A glutamate on a helix of Immunity protein 22, from Micromonosporaceae, lay where two loops and the framework of a nanobody met, in a site that also offered aromatic rings and other acidic side chains.

The target, possibly one domain of the full protein, had this sequence: MSYDLAVWEGDPPSDDEAAGETYDALYHRYFENEAQPPTPRILAYVDAVSTRWPDLYGHEAQLFPLSNGLIDEASGPMVYFTMPFNRADEVSAAAAQLAADHGLVCYDPRWAHARPAAGHEH

The 117-residue nanobody began as: QLQLVESGGGLVQAGGSMRLSCAASGSIRGVLKGWHRQAPGKQRELVAAINPVETYYDDSVKGRFTISRDNTKNTVYLQMNSLKVEDTAVYYCARSIGSDLDSVKYWGQGTQVTVSS

The predicted pose of the binder on its target:
């Protein structure tokens, strides 16, 4: 079982519903169409995550040479960050904070809410 | 629309090997990708799935089948070794919405695999 975060470059959403709509649009455009080179800000985020957790993405036994880790899961202004469930508490909180530090939006697509906890007012 | 096209199926003798390919018309990054199969008179069943951190295999194929992917070619593969007559089925490539094994968004057209004794 795994845990997922979507991290993207764009304006902060006003609430979780807006975040969900932006997620769907970006996912469709960049993850269901031809992939695009990651933006410089997404590259910087991927580099920071990969430096912080260099062992997070192991290689599976595969027939072709391949995975360069998280960078392989980036397209344009978005990266889809999958992590092992047994590391999710540790990694997801730090990864969400790191996204914020890079001026990026961080979103949990399974439970449909922004990370850190959405600006639902309070 | 994302399209998935399977290839590589055909006739093979029991004990033989075969490799299936699934070419996508767009990115296969992020979410769970998988292979399902449907034997005559049976329900479609998940055979194998892959995401960046883990793989899943049905117990009936574990140790014999290997799923892999190549994001640069937008392709998912299923290497099938030590094939058995029971592996005879139409094999479908699938892409889910997220990490959820049960939430398939896109299906391929299927490719027939026939294992003869």
């Amino acid at each position: 079982m795994s845990y997922d975060l979507a991290v993207w470059e764009g304006d902060p959403p006003s609430d979780d519903e807006a975040a969900g709509e932006t997620y769907d649009a970006l996912y469709h455009r960049y993850f269901e169409n031809e992939a695009q080179p990651p933006t410089p800000r997404i590259l910087a985020y991927v580099d920071a995550v990969s430096t912080r957790w260099p062992d997070l993405y192991g290689h599976e036994a595969q027939l072709f040479p391949l995975s360069n880790g998280l960078i392989d899961e980036a397209s344009g202004p978005m990266v889809y960050f999958t992590m092992p469930f047994n590391r999710a508490d540790e990694v997801s909180a730090a990864a969400a904070q790191l996204a914020a530090d890079h001026g990026l939006v961080c979103y949990d697509p399974r439970w449909a809410h922004a990370r850190p906890a959405a600006g639902h007012e309070h | 629309q994302l399209q998935l096209v399977e290839s590589g199926g055909g006739l093979v003798q029991a004990g033989g090997s075969m490799r299936l390919s699934c070419a996508a018309s767009g990115s296969i990054r992020g979410v769970l990708k998988g292979w399902h199969r449907q034997a005559p008179g049976k329900q479609r069943e998940l055979v194998a799935a892959i995401n960046p951190v883990e793989t899943y295999y049905d117990d009936s194929v574990k140790g014999r089948f290997t799923i892999s992917r190549d994001n640069t070619k937008n392709t998912v593969y299923l290497q099938m070794n030590s094939l058995k007559v029971e592996d005879t089925a139409v094999y479908y490539c699938a892409r889910s919405i997220g990490s959820d094994l049960d939430s398939v968004k896109y299906w391929g057209q299927g490719t027939q695999v026939t294992v003869s004794s």

Residues were numbered sequentially along each chain, without an antibody scheme. All structures were computed, and every effect came from comparing predicted interfaces rather than from measurement. The glutamate was target Glu73. Each variant made one mutation in the template, the best nanobody up to that point.

The first variant carried p.Lys105Asp in CDR3, where the lysine formed a salt bridge with target Glu32. The mutation was predicted to weaken binding. Aspartate placed a negative charge beside Glu32, and binder Arg95 took over the salt bridge, giving up its hydrogen bonds to target Tyr27 and the Phe31 backbone. That diversion may have mattered more than the repulsion itself.

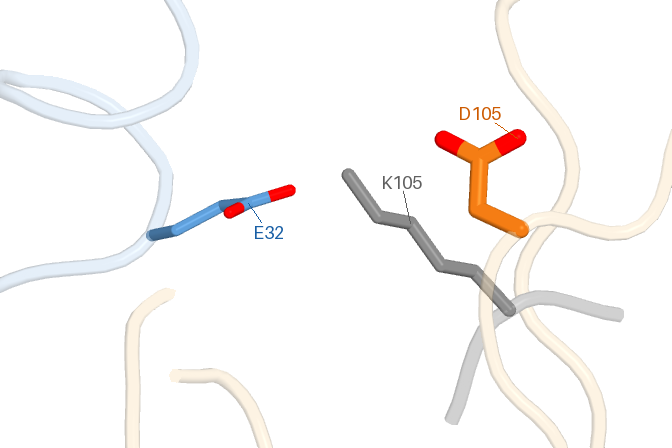
The site of p.Lys105Asp beside target Glu32, with the old side chain gray, the new one orange and the target blue. In every panel, a dashed line is a polar contact in that particular model; the description keeps to bonds found in a majority of the models.

The mutation p.Ile97Leu altered a CDR3 residue with no steady target contact. Predicted affinity stayed about level. Leucine grazed target Tyr23, while binder Ser99 lost its hydrogen bond to target Ser2. Exchanging isomers at the margin of the interface apparently mattered little, and the template was retained.

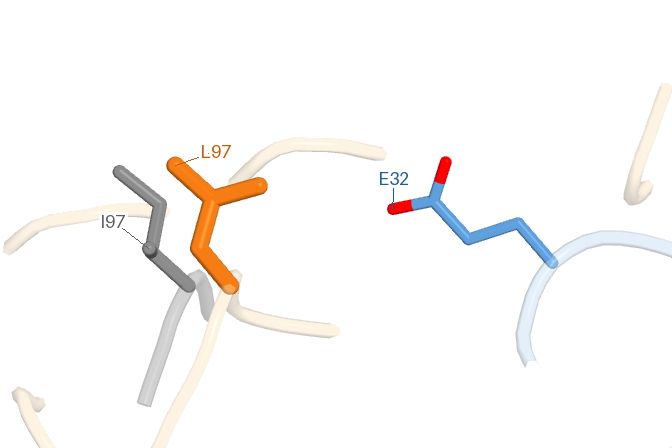
The site of p.Ile97Leu, with target Glu32.

In CDR1, p.Arg29His replaced an arginine that lay against target Phe31, Ala35, Asp72 and Glu73 and hydrogen-bonded to the Asp72 backbone. It was expected neither to help nor to hurt, and was not kept. Histidine preserved all of these contacts except Ala35, which probably explained the tolerance. Nearby, binder Asn71 traded its bonds to Glu73 and the Asp72 backbone for one to the Asp72 side chain.

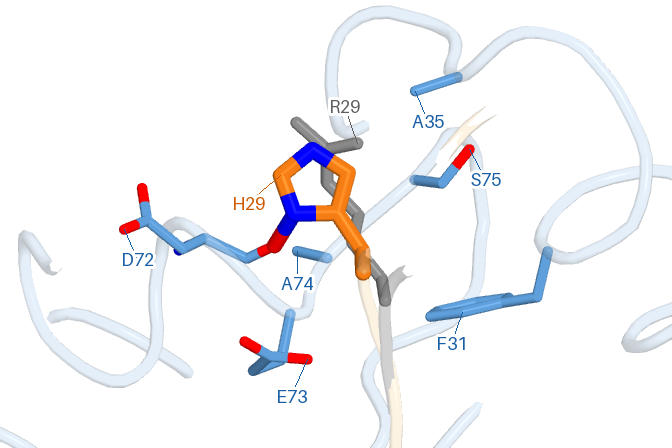
The site of p.Arg29His among target Phe31, Ala35, Asp72 and Glu73.

In CDR2, p.Val53Met lengthened a side chain nestled among target Tyr57, Thr82, Met83 and Pro84. Predicted affinity fell. Methionine retained only Thr82 and Pro84; binder Pro52 also parted from target Tyr57, and binder Glu54 from the backbone of target Ser2. The compact, branched valine seemed to seat this loop better than a long, flexible chain could.

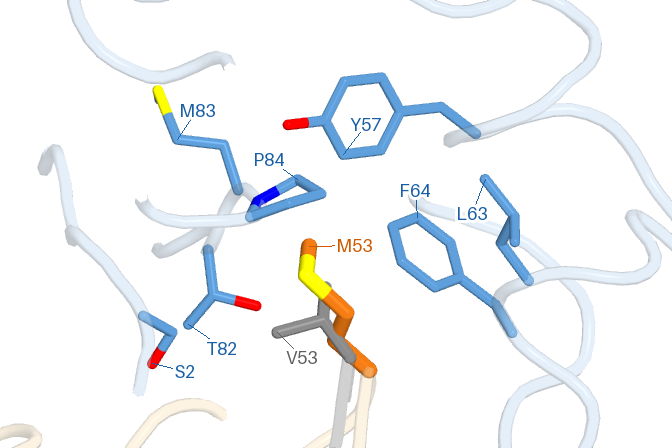
The site of p.Val53Met among target Tyr57, Thr82, Met83 and Pro84.

The mutation p.Tyr106Asn removed a CDR3 tyrosine that both rested on target Glu32 and hydrogen-bonded to it. This was predicted to impair binding. Asparagine, presumably too short to reach, made no lasting contact. Binder Arg95 again turned to Glu32 and abandoned its bonds to target Tyr27 and Phe31.

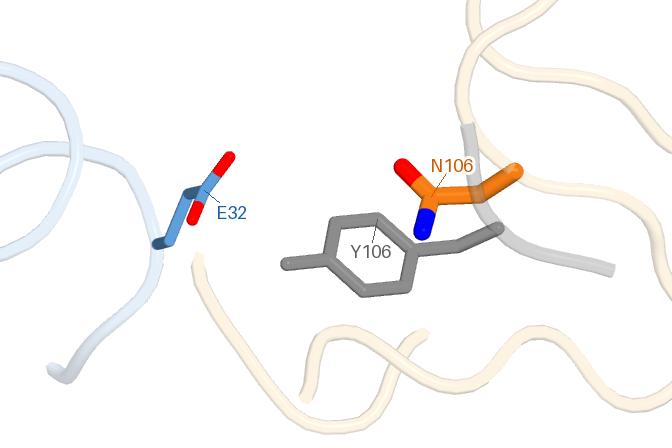
The site of p.Tyr106Asn, with target Glu32.

Also in CDR3, p.Ser96Tyr replaced a serine that had no stable partner on the target. The variant was predicted to strengthen binding and became the template. Tyrosine found no partner either, so the contacts did not explain the gain. The ring may have steadied the loop from within the nanobody.

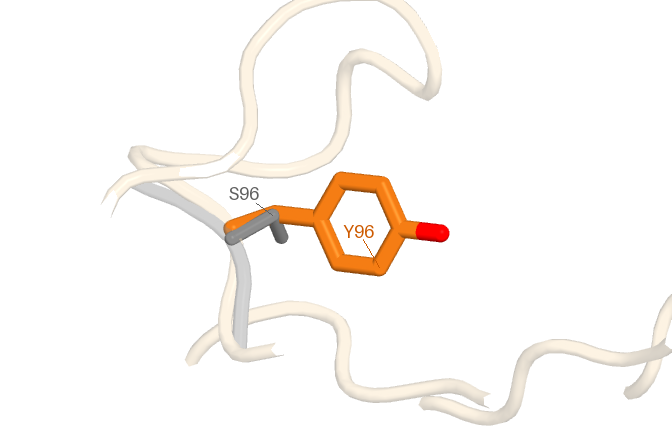
The site of p.Ser96Tyr, with no target residue near enough to draw.

With Tyr96 in place, p.Lys105Asp again removed the lysine that paired with target Glu32. It was expected to hurt binding. The like charges sat close together, and binder Arg95 once more exchanged its bonds to target Tyr27 and Phe31 for a salt bridge with Glu32, a likely source of the cost. Binder Leu2 also lost touch with Glu32.

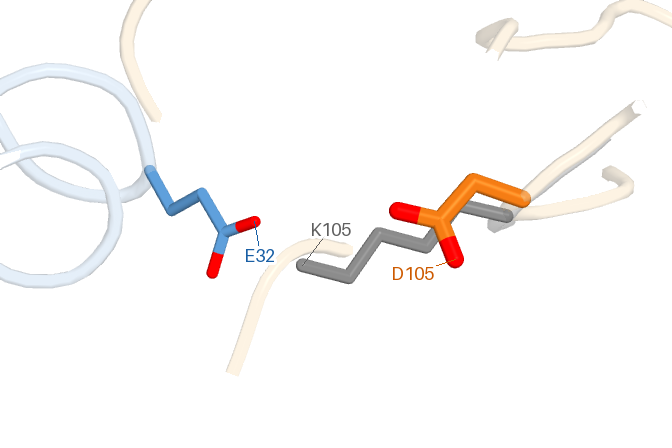
The site of p.Lys105Asp, with target Glu32.

The mutation p.Gly30Asn added a side chain to a CDR1 glycine whose backbone hydrogen-bonded to target Glu73. Predicted affinity fell sharply. Asparagine only brushed Glu73, and binder Asn71 lost its bonds to that glutamate and the backbone of target Asp72. Glycine's small size and conformational freedom probably allowed a close approach that asparagine prevented.

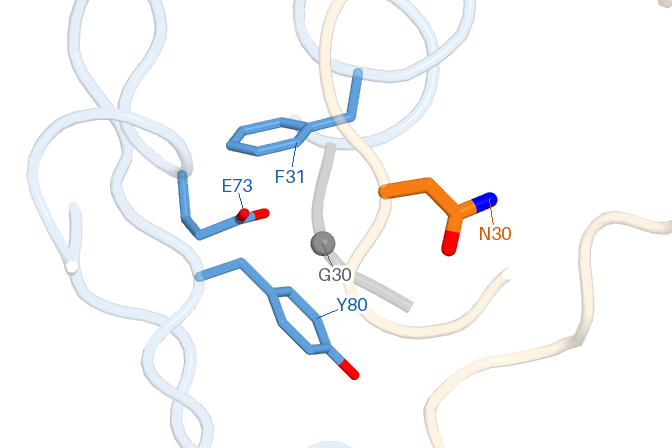
The site of p.Gly30Asn among target Phe31, Glu73 and Tyr80.

Another CDR1 glycine, in faint contact with target Glu32, Asn33 and Glu34, was replaced in p.Gly26His. This was predicted to diminish binding greatly. Histidine settled against Glu32 and Asn33, but neighboring binder Ser27 lost its contact with target Phe31 and its backbone bond to Asn33. The added packing apparently came at the price of a more valuable main-chain fit.

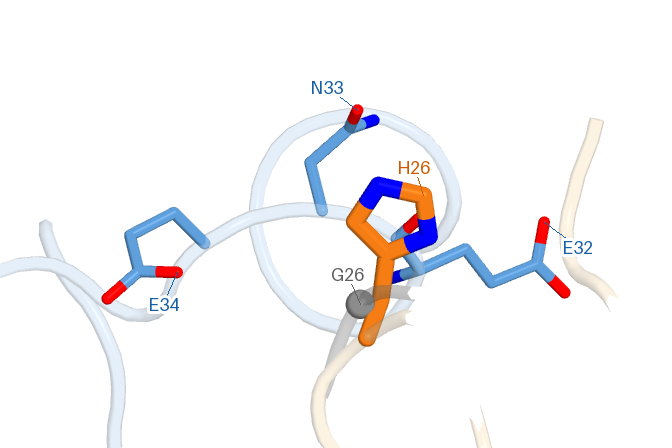
The site of p.Gly26His beside target Glu32, Asn33 and Glu34.

In CDR2, p.Asn51Ser shortened a residue that hydrogen-bonded to target Ser2. The change was predicted to weaken binding. Serine scarcely reached target Ser2 and Thr82, and binder Pro52 and Val53 both came away from target Tyr57. New contacts with target Asp72, including a salt bridge from binder Arg29, did not compensate. The longer amide may have held CDR2 in position.

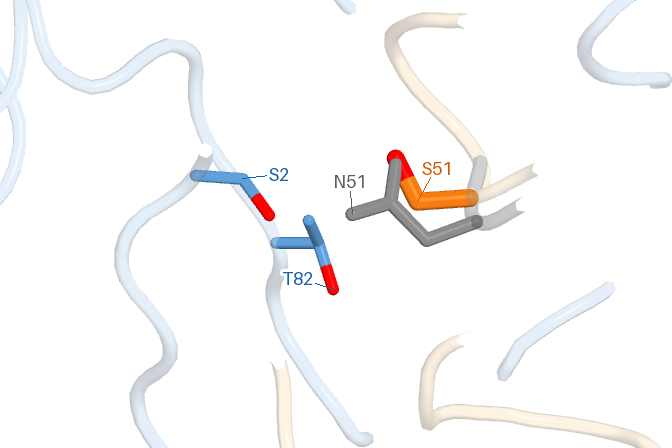
The site of p.Asn51Ser, with target Ser2 and Thr82.

The mutation p.Gly30Leu put a hydrophobic side chain where the glycine backbone bonded to target Glu73. It was predicted to impair binding severely. The nanobody could not be placed reliably on the target, so no new contacts could be assigned. With both leucine and asparagine faring badly, bulk or backbone geometry was a likelier cause than polarity.

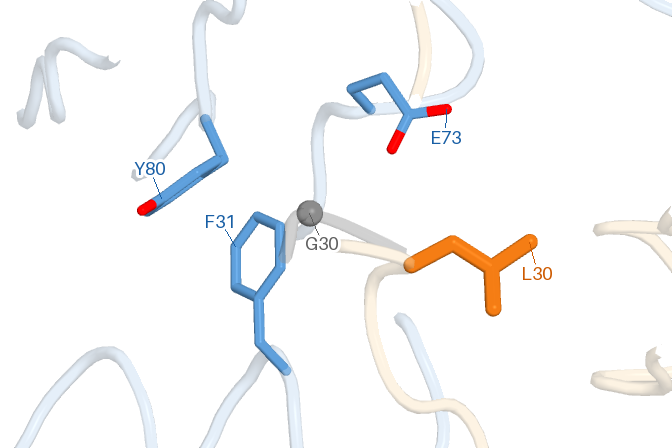
The p.Gly30Leu variant laid onto the template's pose, with target Phe31, Glu73 and Tyr80.

Further along CDR1, p.Lys33His changed a lysine that made no steady contact with the target. Predicted affinity rose, and this variant, which also carried Tyr96, became the template. Histidine did not engage the target itself, but the backbones of binder Gly30 and Ser99 gained hydrogen bonds to target Thr82 and Asp4, respectively. The benefit was probably indirect, through the seating of CDR1 and CDR3.

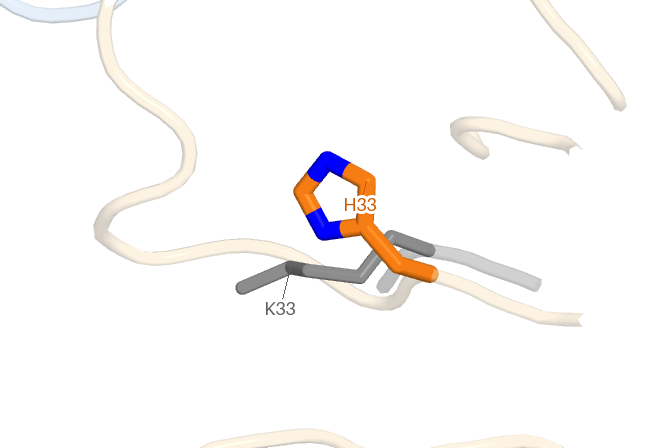
The site of p.Lys33His, with no target residue near enough to draw.

On this template, p.Gly30Asn altered a glycine whose backbone now bonded to both Glu73 and Thr82 of the target. The mutation was expected to hurt binding badly. No dependable arrangement of the complex emerged, consistent with a position that had little room for a side chain.

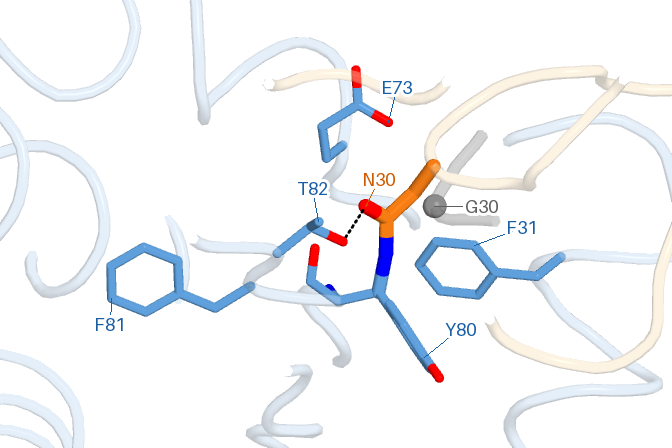
The site of p.Gly30Asn among target Phe31, Glu73, Tyr80 and Thr82.

The mutation p.Ser27Phe enlarged a CDR1 serine that touched target Phe31 and shared a backbone hydrogen bond with target Asn33. Predicted affinity fell steeply. The ring lay against target Phe31, Ala35 and Ser75, but the backbone bond was gone, and binder Arg29 lost its hold on Phe31 and Ala35. Phenylalanine seemed to compete with its own loop for the same surface.

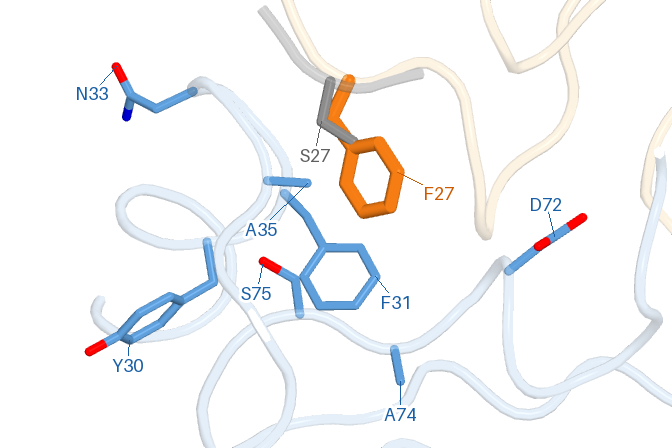
The site of p.Ser27Phe among target Phe31, Asn33, Ala35 and Ser75.

The nanobody's own Tyr57, a CDR2 residue without a lasting target contact, was changed in p.Tyr57Leu. Predicted binding was essentially unchanged, and the template stood. Leucine likewise stayed out of the interface, probably the reason for the indifference, although binder Arg69 gained a bond to the backbone of target Leu66.

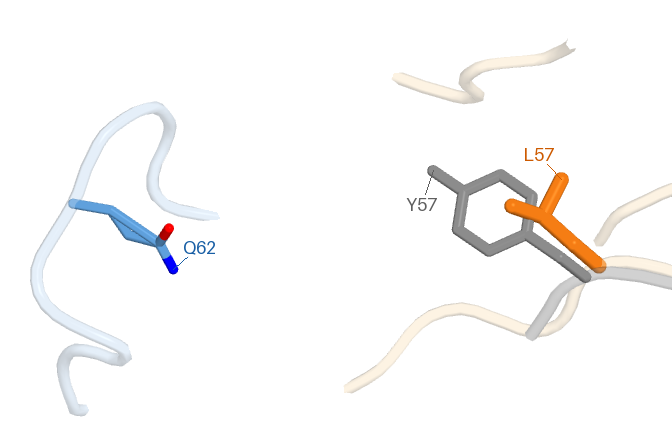
The site of p.Tyr57Leu, with target Gln62.

In the same loop, p.Ile50Arg replaced an isoleucine that just reached target Leu63. Predicted affinity held roughly steady, so isoleucine was retained. Arginine leaned on target Phe64, while binder Asn71 lost its bond to target Glu73; the gain and the loss may have canceled.

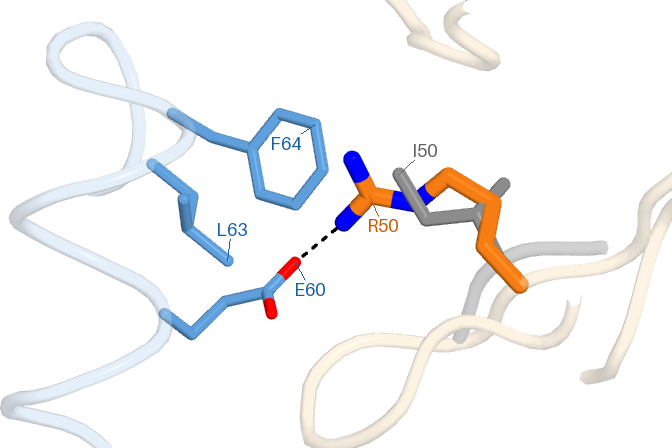
The site of p.Ile50Arg near target Glu60, Leu63 and Phe64.

With His33 and Tyr96 both present, p.Lys105Asp removed the salt bridge to target Glu32. Here it was predicted to improve binding, and it was kept. Aspartate still sat near the like charge, but binder Arg95 now held on to target Tyr27 and the Phe31 backbone. His33, absent from the earlier variants with this mutation, may have favored that arrangement. This could account for the missing penalty, but the contacts did not explain the gain.

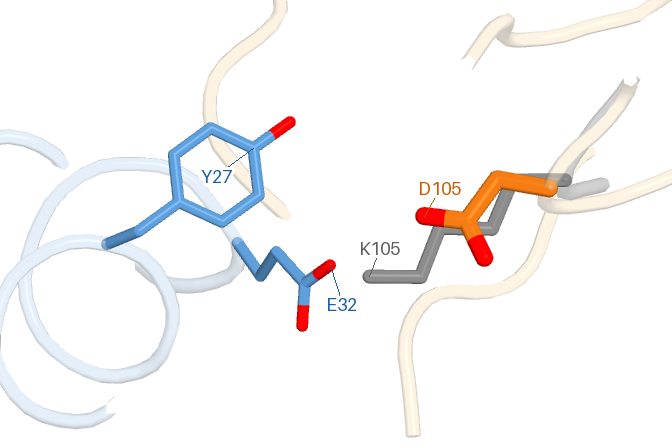
The site of p.Lys105Asp, with target Tyr27 and Glu32.

The best design overall combined p.Lys33His, p.Ser96Tyr and p.Lys105Asp. Its interface was modeled with confidence, and together the mutations were predicted to boost binding greatly over the starting nanobody.

Its sequence was: QLQLVESGGGLVQAGGSMRLSCAASGSIRGVLHGWHRQAPGKQRELVAAINPVETYYDDSVKGRFTISRDNTKNTVYLQMNSLKVEDTAVYYCARYIGSDLDSVDYWGQGTQVTVSS

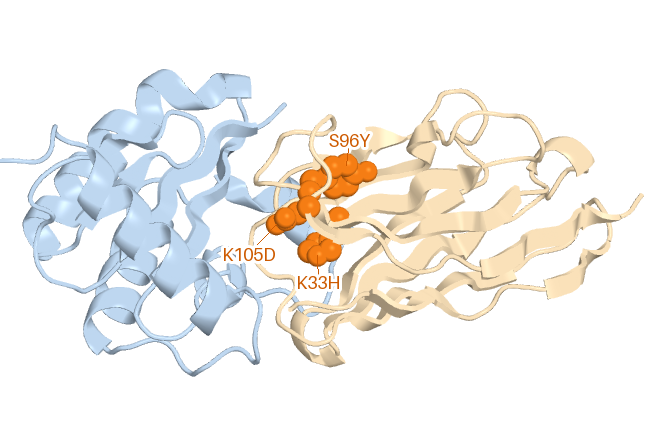
The final complex, with the target pale blue, the nanobody pale orange and the mutated side chains as orange spheres.

Against this target, the predictions favored a CDR1 that could bring its backbone close: glycine at binder positions 26 and 30 and a small serine at 27, preserving main-chain bonds to target Asn33, Glu73 and Thr82. Added bulk at those positions was the chief thing to avoid, whereas position 29 accepted arginine or histidine. In CDR2 they favored an amide at 51 to reach target Ser2 and a compact valine at 53 against target Tyr57 and Thr82 to Pro84.

In CDR3 the predictions favored binder Tyr106 against target Glu32, with binder Arg95 directed toward target Tyr27 and Phe31. Aspartate at binder position 105 was favored only alongside His33, where that arginine stayed in place. The predicted gains came from residues that made no attractive contact of their own with the target and left the close fit of the loops intact.